The target was the bacterial protein ClpS: MPAEVEEVVDDVNTDIEQPAKVILFNDEWHTFDEVINQILKAVKCTRDKAELLTLEVHNTGKACVFEGQMSDCLSVSSILEEIALHTQIEY

The starting nanobody, numbered sequentially along its chain, was: EVQLVESGGGLVQAGGSLRLSCVASGIISEDTIIAWYRQPPGNERDWVATIYKSHTVYADSVKGRFTVSRDNAKNTLYLQMNSLEPEDTATYYCWDDDNRIWGQGTLVTVSS

The predicted pose of the binder on its target:
Amino acid sequence: MPAEVEEVVDDVNTDIEQPAKVILFNDEWHTFDEVINQILKAVKCTRDKAELLTLEVHNTGKACVFEGQMSDCLSVSSILEEIALHTQIEY
Amino acid sequence: EVQLVESGGGLVQAGGSLRLSCVASGIISEDTIIAWYRQPPGNERDWVATIYKSHTVYADSVKGRFTVSRDNAKNTLYLQMNSLEPEDTATYYCWDDDNRIWGQGTLVTVSS
Repeated sequence: MPAEVEEVVDDVNTDIEQPAKVILFNDEWHTFDEVINQILKAVKCTRDKAELLTLEVHNTGKACVFEGQMSDCLSVSSILEEIALHTQIEY
Repeated sequence: EVQLVESGGGLVQAGGSLRLSCVASGIISEDTIIAWYRQPPGNERDWVATIYKSHTVYADSVKGRFTVSRDNAKNTLYLQMNSLEPEDTATYYCWDDDNRIWGQGTLVTVSS
């Protein structure tokens, strides 16, 4: 019977653990379609959502394209960066 | 070639409303990314809003007060500006992102 409750390792998030975010930044050398298709691949959202996110990145310079657990954010960021898009993970 | 002509600017009191138009002389499709920008006196041109297909995106400073729309039959883009503030004073420009073309601009002055 595992009573290892001891997991209190992480300095206690007395707050609820906040999900991490993947931020996608604009660049001047990818086409709209390239960005849309990569968001579809990475985030697995609807095409309408990917178009909206791409438009937001285009006009405001960046957008949060995914929010979730760190492991998922790393996967999303990795896929976006396969075509040299610039991302950051915020937590 | 597409040419863009803005109209509808003028003097309006704070809290008032104004509707700008941008008429394109050539054919634009719903896939054309078209935007409104504004240039306050003595400042750089700032992005205001963009429309692409059915998607619209707004700068934070105008969200909830400005609405962009399009009438494809008239090749016309609209900017409805409500709850105007003196800080909205600027020359407003229409921008065709695909063709990289600016309109001539229309001046909006919001007085207190």

All structures and outcomes here were computed rather than measured, and real binding may differ.

Predicted binding for the Ile33→Asp + Tyr52→Asp mutant was far weaker than for the starting design, the initial template. The binder's Ile33 in CDR1 and Tyr52 in CDR2 had both rested against target Phe32, with the tyrosine also meeting Glu51 and Leu55. The mutant could not be placed reliably, probably because short, charged aspartates suited this largely nonpolar patch poorly.

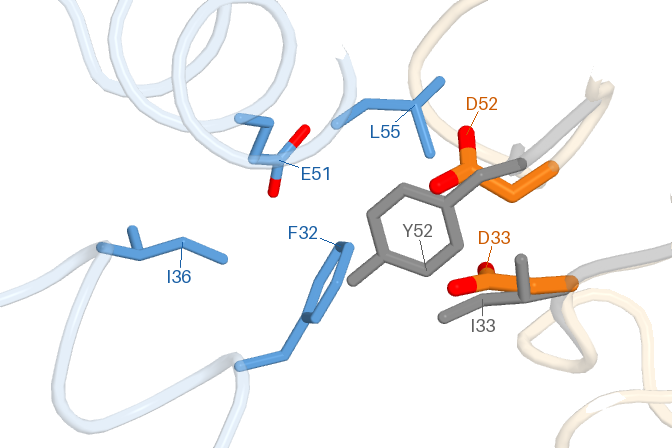
Ile33→Asp + Tyr52→Asp is overlaid on the template's pose, with old side chains gray, new ones orange, and target Phe32, Ile36, Glu51 and Leu55 blue. Here and below, any dashes link polar atoms that lie close in one sampled model; the text follows the consensus of the predictions, so the two can differ.

Between the template and the Asp97→Gly mutant, the better predicted binder was the template. Asp97, in CDR3, had formed a hydrogen bond with target His58. Glycine offered no side chain for that bond and may also have loosened the loop, and the binding geometry became uncertain.

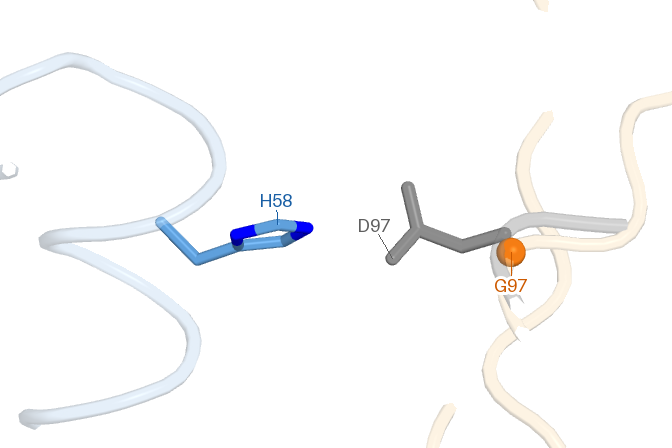
Asp97→Gly is overlaid on the template's pose beside target His58.

Modeling suggested that, upon Ile33→Val + Tyr52→His, the binder lost much of its affinity. No dependable pose emerged. Both substitutions shrank side chains that had covered target Phe32, and the more polar histidine may have replaced tyrosine poorly against target Leu55.

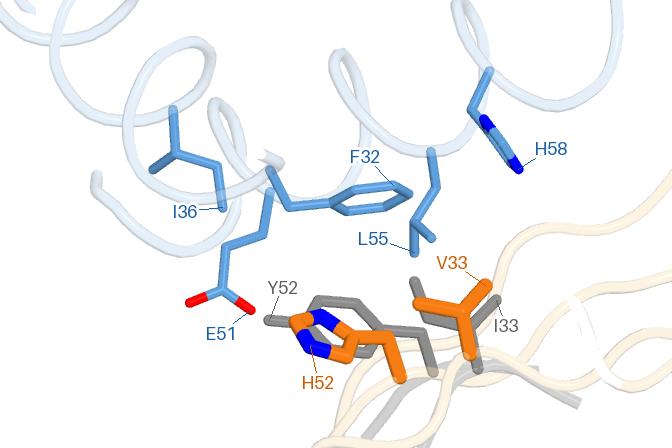
Ile33→Val + Tyr52→His is shown with target Phe32, Glu51 and Leu55.

Computed binding for Thr50→Val + Lys53→Asp was weaker than for the template. In CDR2, Thr50 had hydrogen-bonded to target Asn59, and Lys53 had formed a salt bridge with target Glu51. Valine removed the hydroxyl, while aspartate reversed the charge and plausibly repelled the glutamate, although the mutant's placement was too uncertain to show this.

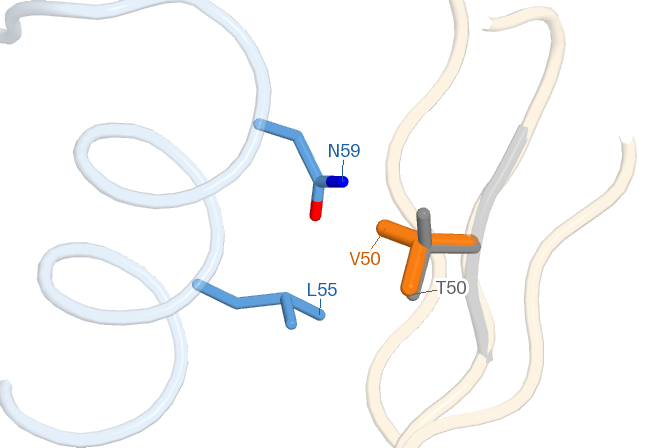
Thr50→Val is overlaid on the template's pose near target Leu55 and Asn59.

Of the template and the Lys53→Thr + Asp97→Val mutant, the template was expected to bind better. Threonine could not reproduce the salt bridge to target Glu51, nor valine the hydrogen bond to target His58. Either loss could have contributed, and no clear binding mode was found.

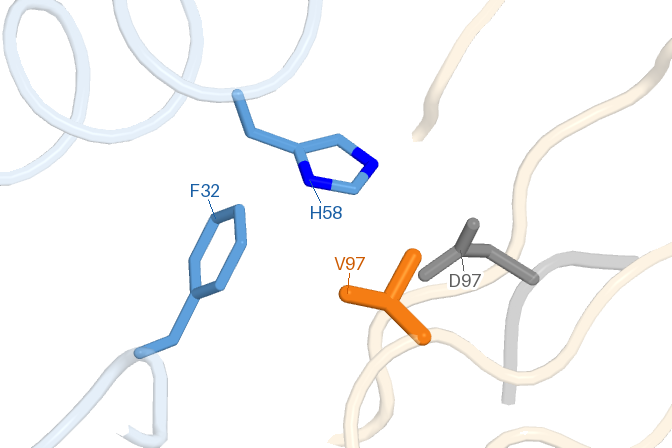
Asp97→Val is shown with target Phe32 and His58.

With Ser54→His + Arg100→Lys, the binder was predicted to gain affinity. Ser54 in CDR2 had lacked a stable partner, whereas the longer histidine reached target Asp48 and formed a hydrogen bond. Position 100 in CDR3 made no lasting contact with either side chain. The new bond was the likelier explanation, though it was not tested alone, and both substitutions entered the template.

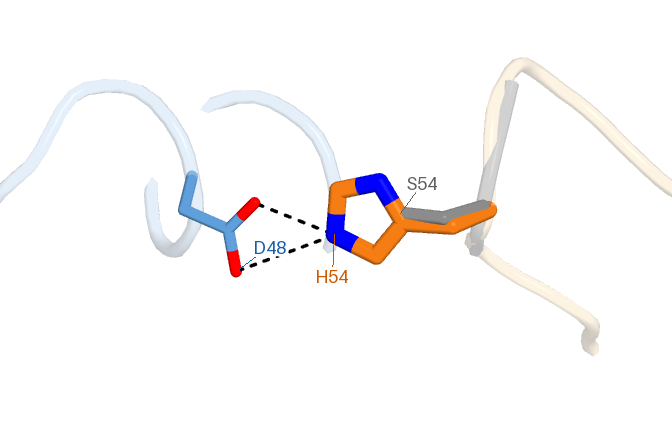
Ser54→His is shown with target Asp48.

Modeled binding for Thr50→Arg + Tyr52→Asp fell far below that of the new template, with no reliable pose. Thr50 had sat against target Leu55 and bonded to Asn59, where a long arginine may have been crowded. Aspartate at binder position 52 again removed the aromatic ring and risked repelling target Glu51.

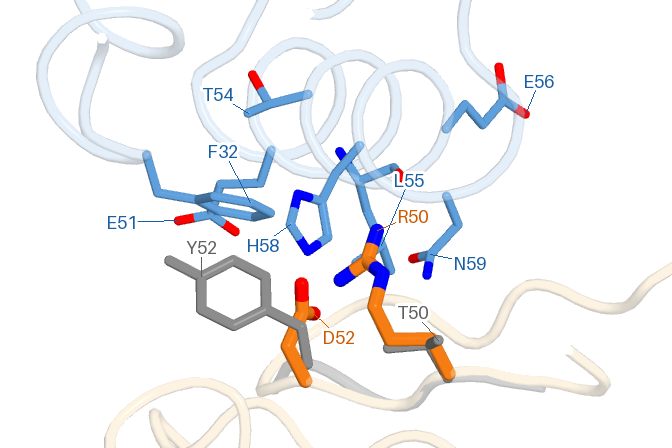
Thr50→Arg + Tyr52→Asp is overlaid on the template's pose near target Phe32, Glu51, Leu55 and Asn59.

Between Ile33→Leu + Tyr52→Pro and the template, the predictions strongly favored the template. Leucine kept a hydrophobic side chain where isoleucine had met target Phe32. Proline, however, could not span target Phe32, Glu51 and Leu55 as tyrosine had, and may have distorted CDR2. The mutant's position remained unresolved.

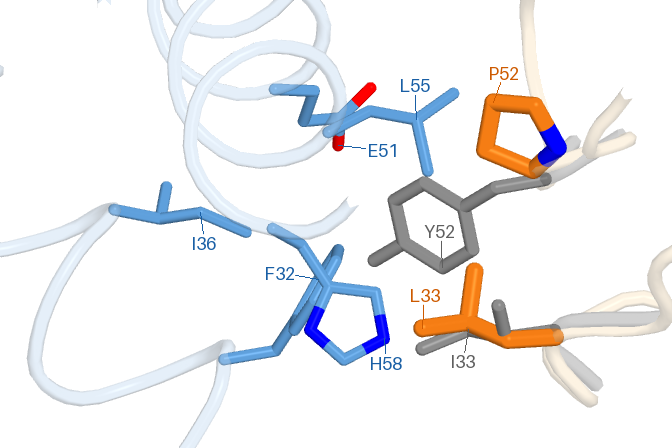
Ile33→Leu + Tyr52→Pro is overlaid on the template's pose near target Phe32, Glu51 and Leu55.

Modeling indicated that Val57→Thr cost the binder a great deal of affinity. Val57 in CDR2 had lain against target Leu55, and the mutant had no convincing pose. Because threonine kept nearly the same shape while exchanging a methyl for a hydroxyl, this lone substitution suggested that the contact needed to be nonpolar.

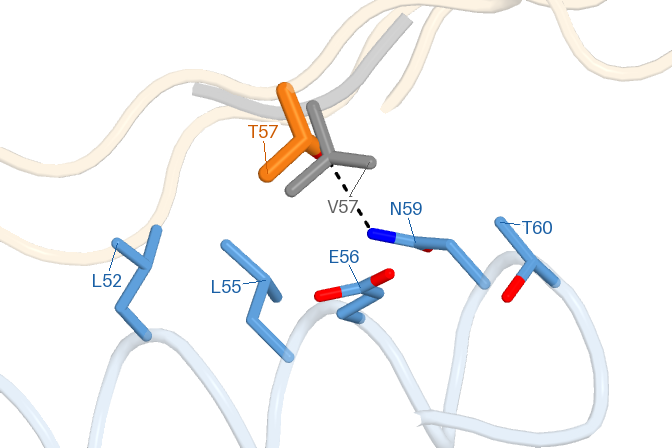
Val57→Thr is shown with target Leu55, Glu56 and Asn59.

Predicted binding for Tyr52→Asn was much weaker than for the template. The ring's contacts with target Phe32, Glu51 and Leu55 gave way to an uncertain placement. Asparagine was neutral and the only change, so losing the large aromatic surface appeared damaging even without an added charge.

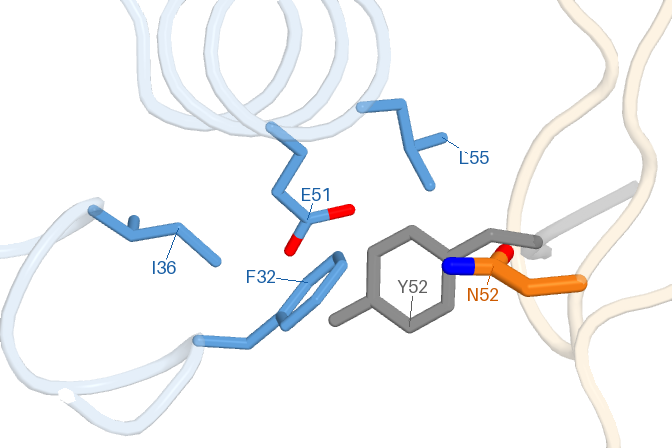
Tyr52→Asn is shown with target Phe32, Ile36, Glu51 and Leu55.

Of the template and the Tyr52→Trp mutant, the better predicted binder was the mutant, by a wide margin. Tryptophan preserved the contacts with target Phe32, Glu51 and Leu55 and extended to Ile36, so its larger ring system probably filled the hydrophobic patch more completely. Elsewhere, binder Thr50 lost touch with target Leu55, and binder Lys53 no longer lay near the like-charged target Arg47. This mutant became the template.

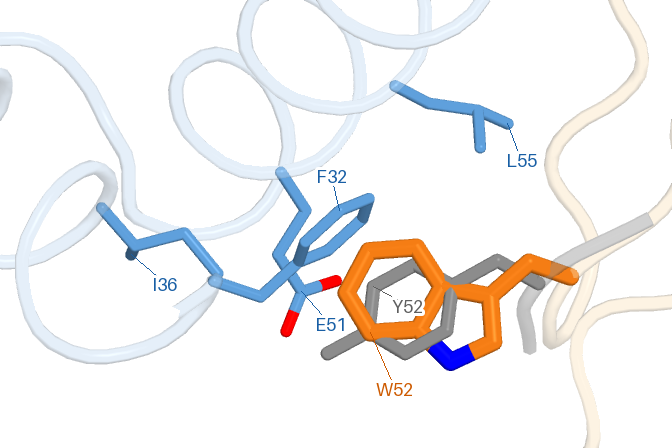
Tyr52→Trp is shown with target Phe32, Ile36, Glu51 and Leu55.

Upon Ser29→Leu + Asp98→Asn, the binder's modeled affinity rose, and both substitutions were carried forward. Neither position 29 in CDR1 nor position 98 in CDR3 engaged the target consistently, before or after. Binder Thr50 regained target Leu55 and binder Val57 picked up target Glu56, hinting at an indirect adjustment, but the contacts gave no direct explanation.

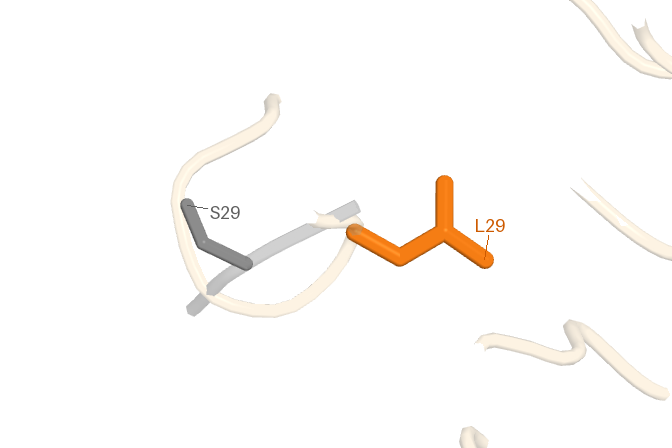
Ser29→Leu is shown with no target residue near enough to draw.

Expected binding for Ile33→Leu + His54→Tyr was far weaker than for the template. Leu33 touched target Leu55 as well as Phe32, but Tyr54 did not keep histidine's hydrogen bond to target Asp48. Packing also lapsed between binder Thr50 and target Leu55, and between binder Asp97 and target His58. These losses apparently outweighed the added contact.

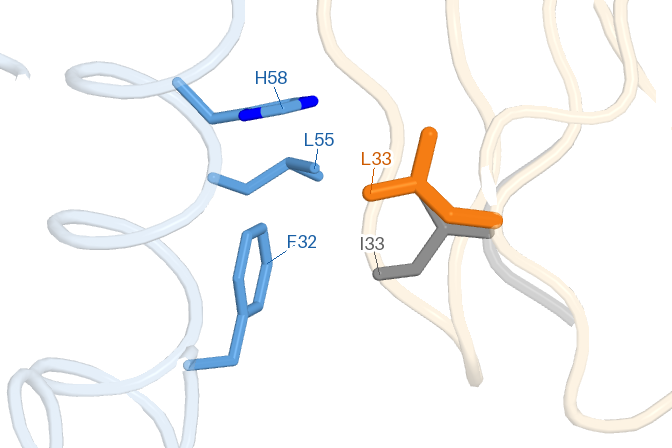
Ile33→Leu is shown with target Phe32, Leu55 and His58.

When Ile33→Leu + Thr50→Tyr was compared with the template, the template was by far the better computed binder. The mutant lacked a trustworthy pose. A bulky ring may not have fitted where Thr50 had met target Leu55 and Asn59, though reshaping the side chain beside target Phe32 could also have mattered.

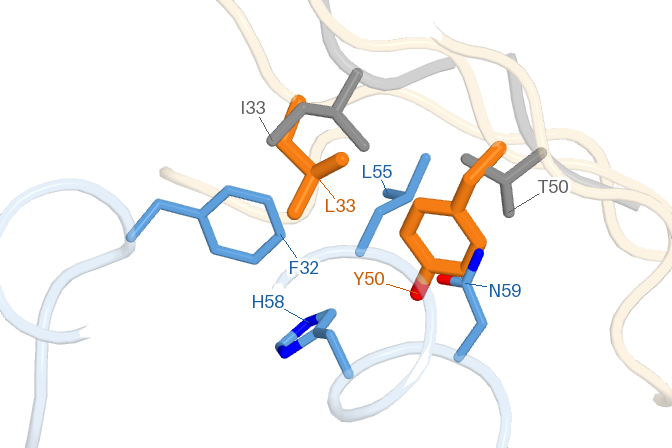
Ile33→Leu + Thr50→Tyr is shown with target Phe32, Leu55, His58 and Asn59.

Modeling suggested that, upon Thr32→Leu + Thr50→Gly, the binder roughly retained its affinity, and the template stayed unchanged. Glycine gave up the hydrogen bond to target Asn59 and only grazed that residue and Leu55. Binder position 32 in CDR1 had no stable partner either way. The Thr50 contacts therefore seemed dispensable, unless Leu32 compensated for their loss.

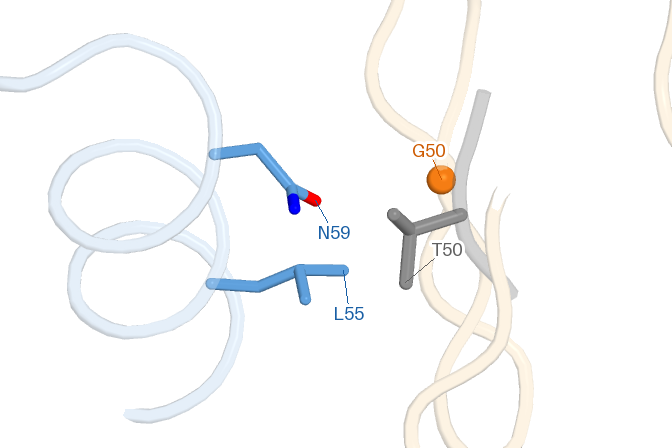
Thr50→Gly is shown with target Leu55 and Asn59.

Predicted binding for Trp52→Tyr + His55→Asp was far below the template's, and the pose was uncertain. Restoring tyrosine removed the larger ring that had reached target Ile36. His55 in CDR2 had nestled against target Asp48, Glu51 and Leu52, hydrogen-bonding to Glu51, so an aspartate there probably faced repulsion from the acidic side chains.

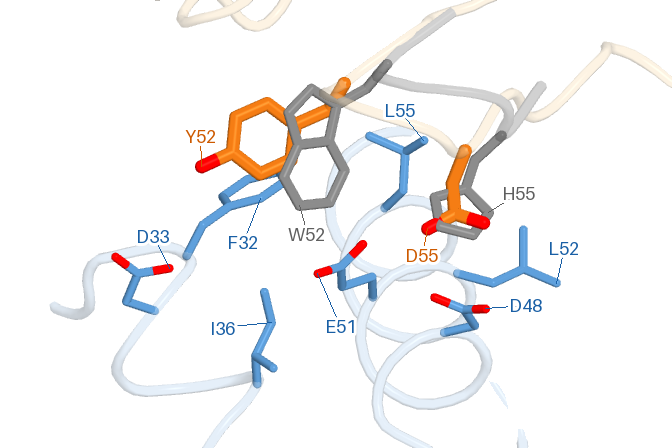
Trp52→Tyr + His55→Asp is shown with target Phe32, Ile36, Asp48, Glu51 and Leu52.

Between the Thr50→Asp + Asp97→Glu mutant and the template, the template was expected to bind much better. Asp50 still touched target Leu55 and bonded to Asn59, and Glu97 kept the interactions with target His58. However, the pose shifted: binder position 50 stopped packing against Asn59, and binder Val57 parted from target Glu56 and Asn59. Preserved hydrogen bonds apparently could not offset the poorer fit.

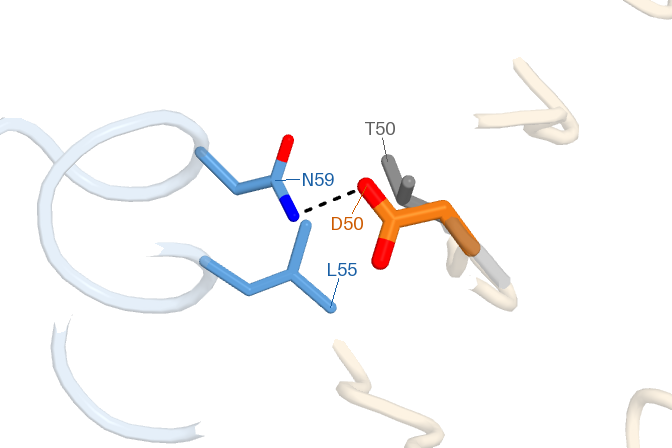
Thr50→Asp is shown with target Leu55 and Asn59.

With Thr32→Leu + Ile33→Arg, the binder gained predicted affinity, and both substitutions were kept. Arg33 maintained contact with target Phe32 and added Leu55, while Leu32 found no regular partner and binder Thr50 lost its packing, though not its hydrogen bond, with target Asn59. Arginine may have laid its long stem across the patch while leaving its charge exposed. Leu33 had reached the same residues in a much poorer mutant, however, so contacts alone did not explain the gain.

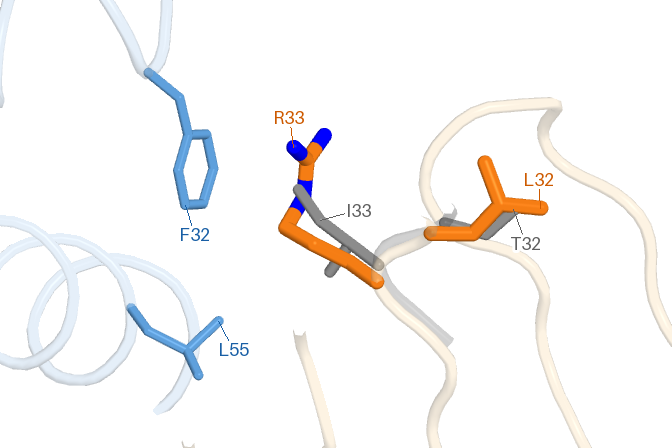
Thr32→Leu + Ile33→Arg is shown with target Phe32 and Leu55.

The best design combined Ser29→Leu + Thr32→Leu + Ile33→Arg + Tyr52→Trp + Ser54→His + Asp98→Asn + Arg100→Lys. It had a confidently modeled interface and was predicted to bind far better than the starting nanobody.

Its sequence was: EVQLVESGGGLVQAGGSLRLSCVASGIILEDLRIAWYRQPPGNERDWVATIWKHHTVYADSVKGRFTVSRDNAKNTLYLQMNSLEPEDTATYYCWDDNNKIWGQGTLVTVSS

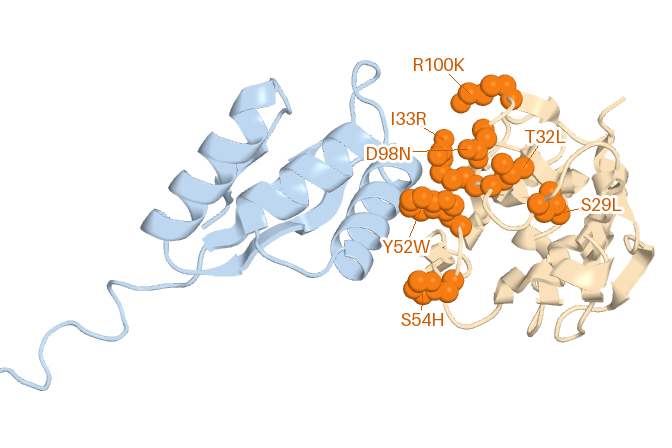
The final complex shows the target in pale blue and the binder in pale orange, with side chains that differ from the start as orange spheres.

Overall, the predictions favored a binder that covered the target's helical patch of Phe32, Ile36 and Leu55, chiefly through CDR2. The clearest preferences, each isolated by single substitutions, were a large aromatic at binder position 52, ideally tryptophan, and nonpolar valine over threonine at 57. Binder Arg33 shared that patch, while framework Trp47 rested against target Asn59 and Thr60 and was never varied.

Around this core, the predictions favored polar partners: binder Lys53, His54 and His55 facing the acidic target Asp48 and Glu51, and binder Asp97 facing target His58. The evidence at 53 to 55 came only from paired substitutions, as did the apparent preference for a small residue such as threonine or glycine at 50. The changes to avoid, by these predictions, were shrinking position 52, making 57 polar, removing the side chain at 97, putting bulk or charge at 50, and placing acids opposite the target's own.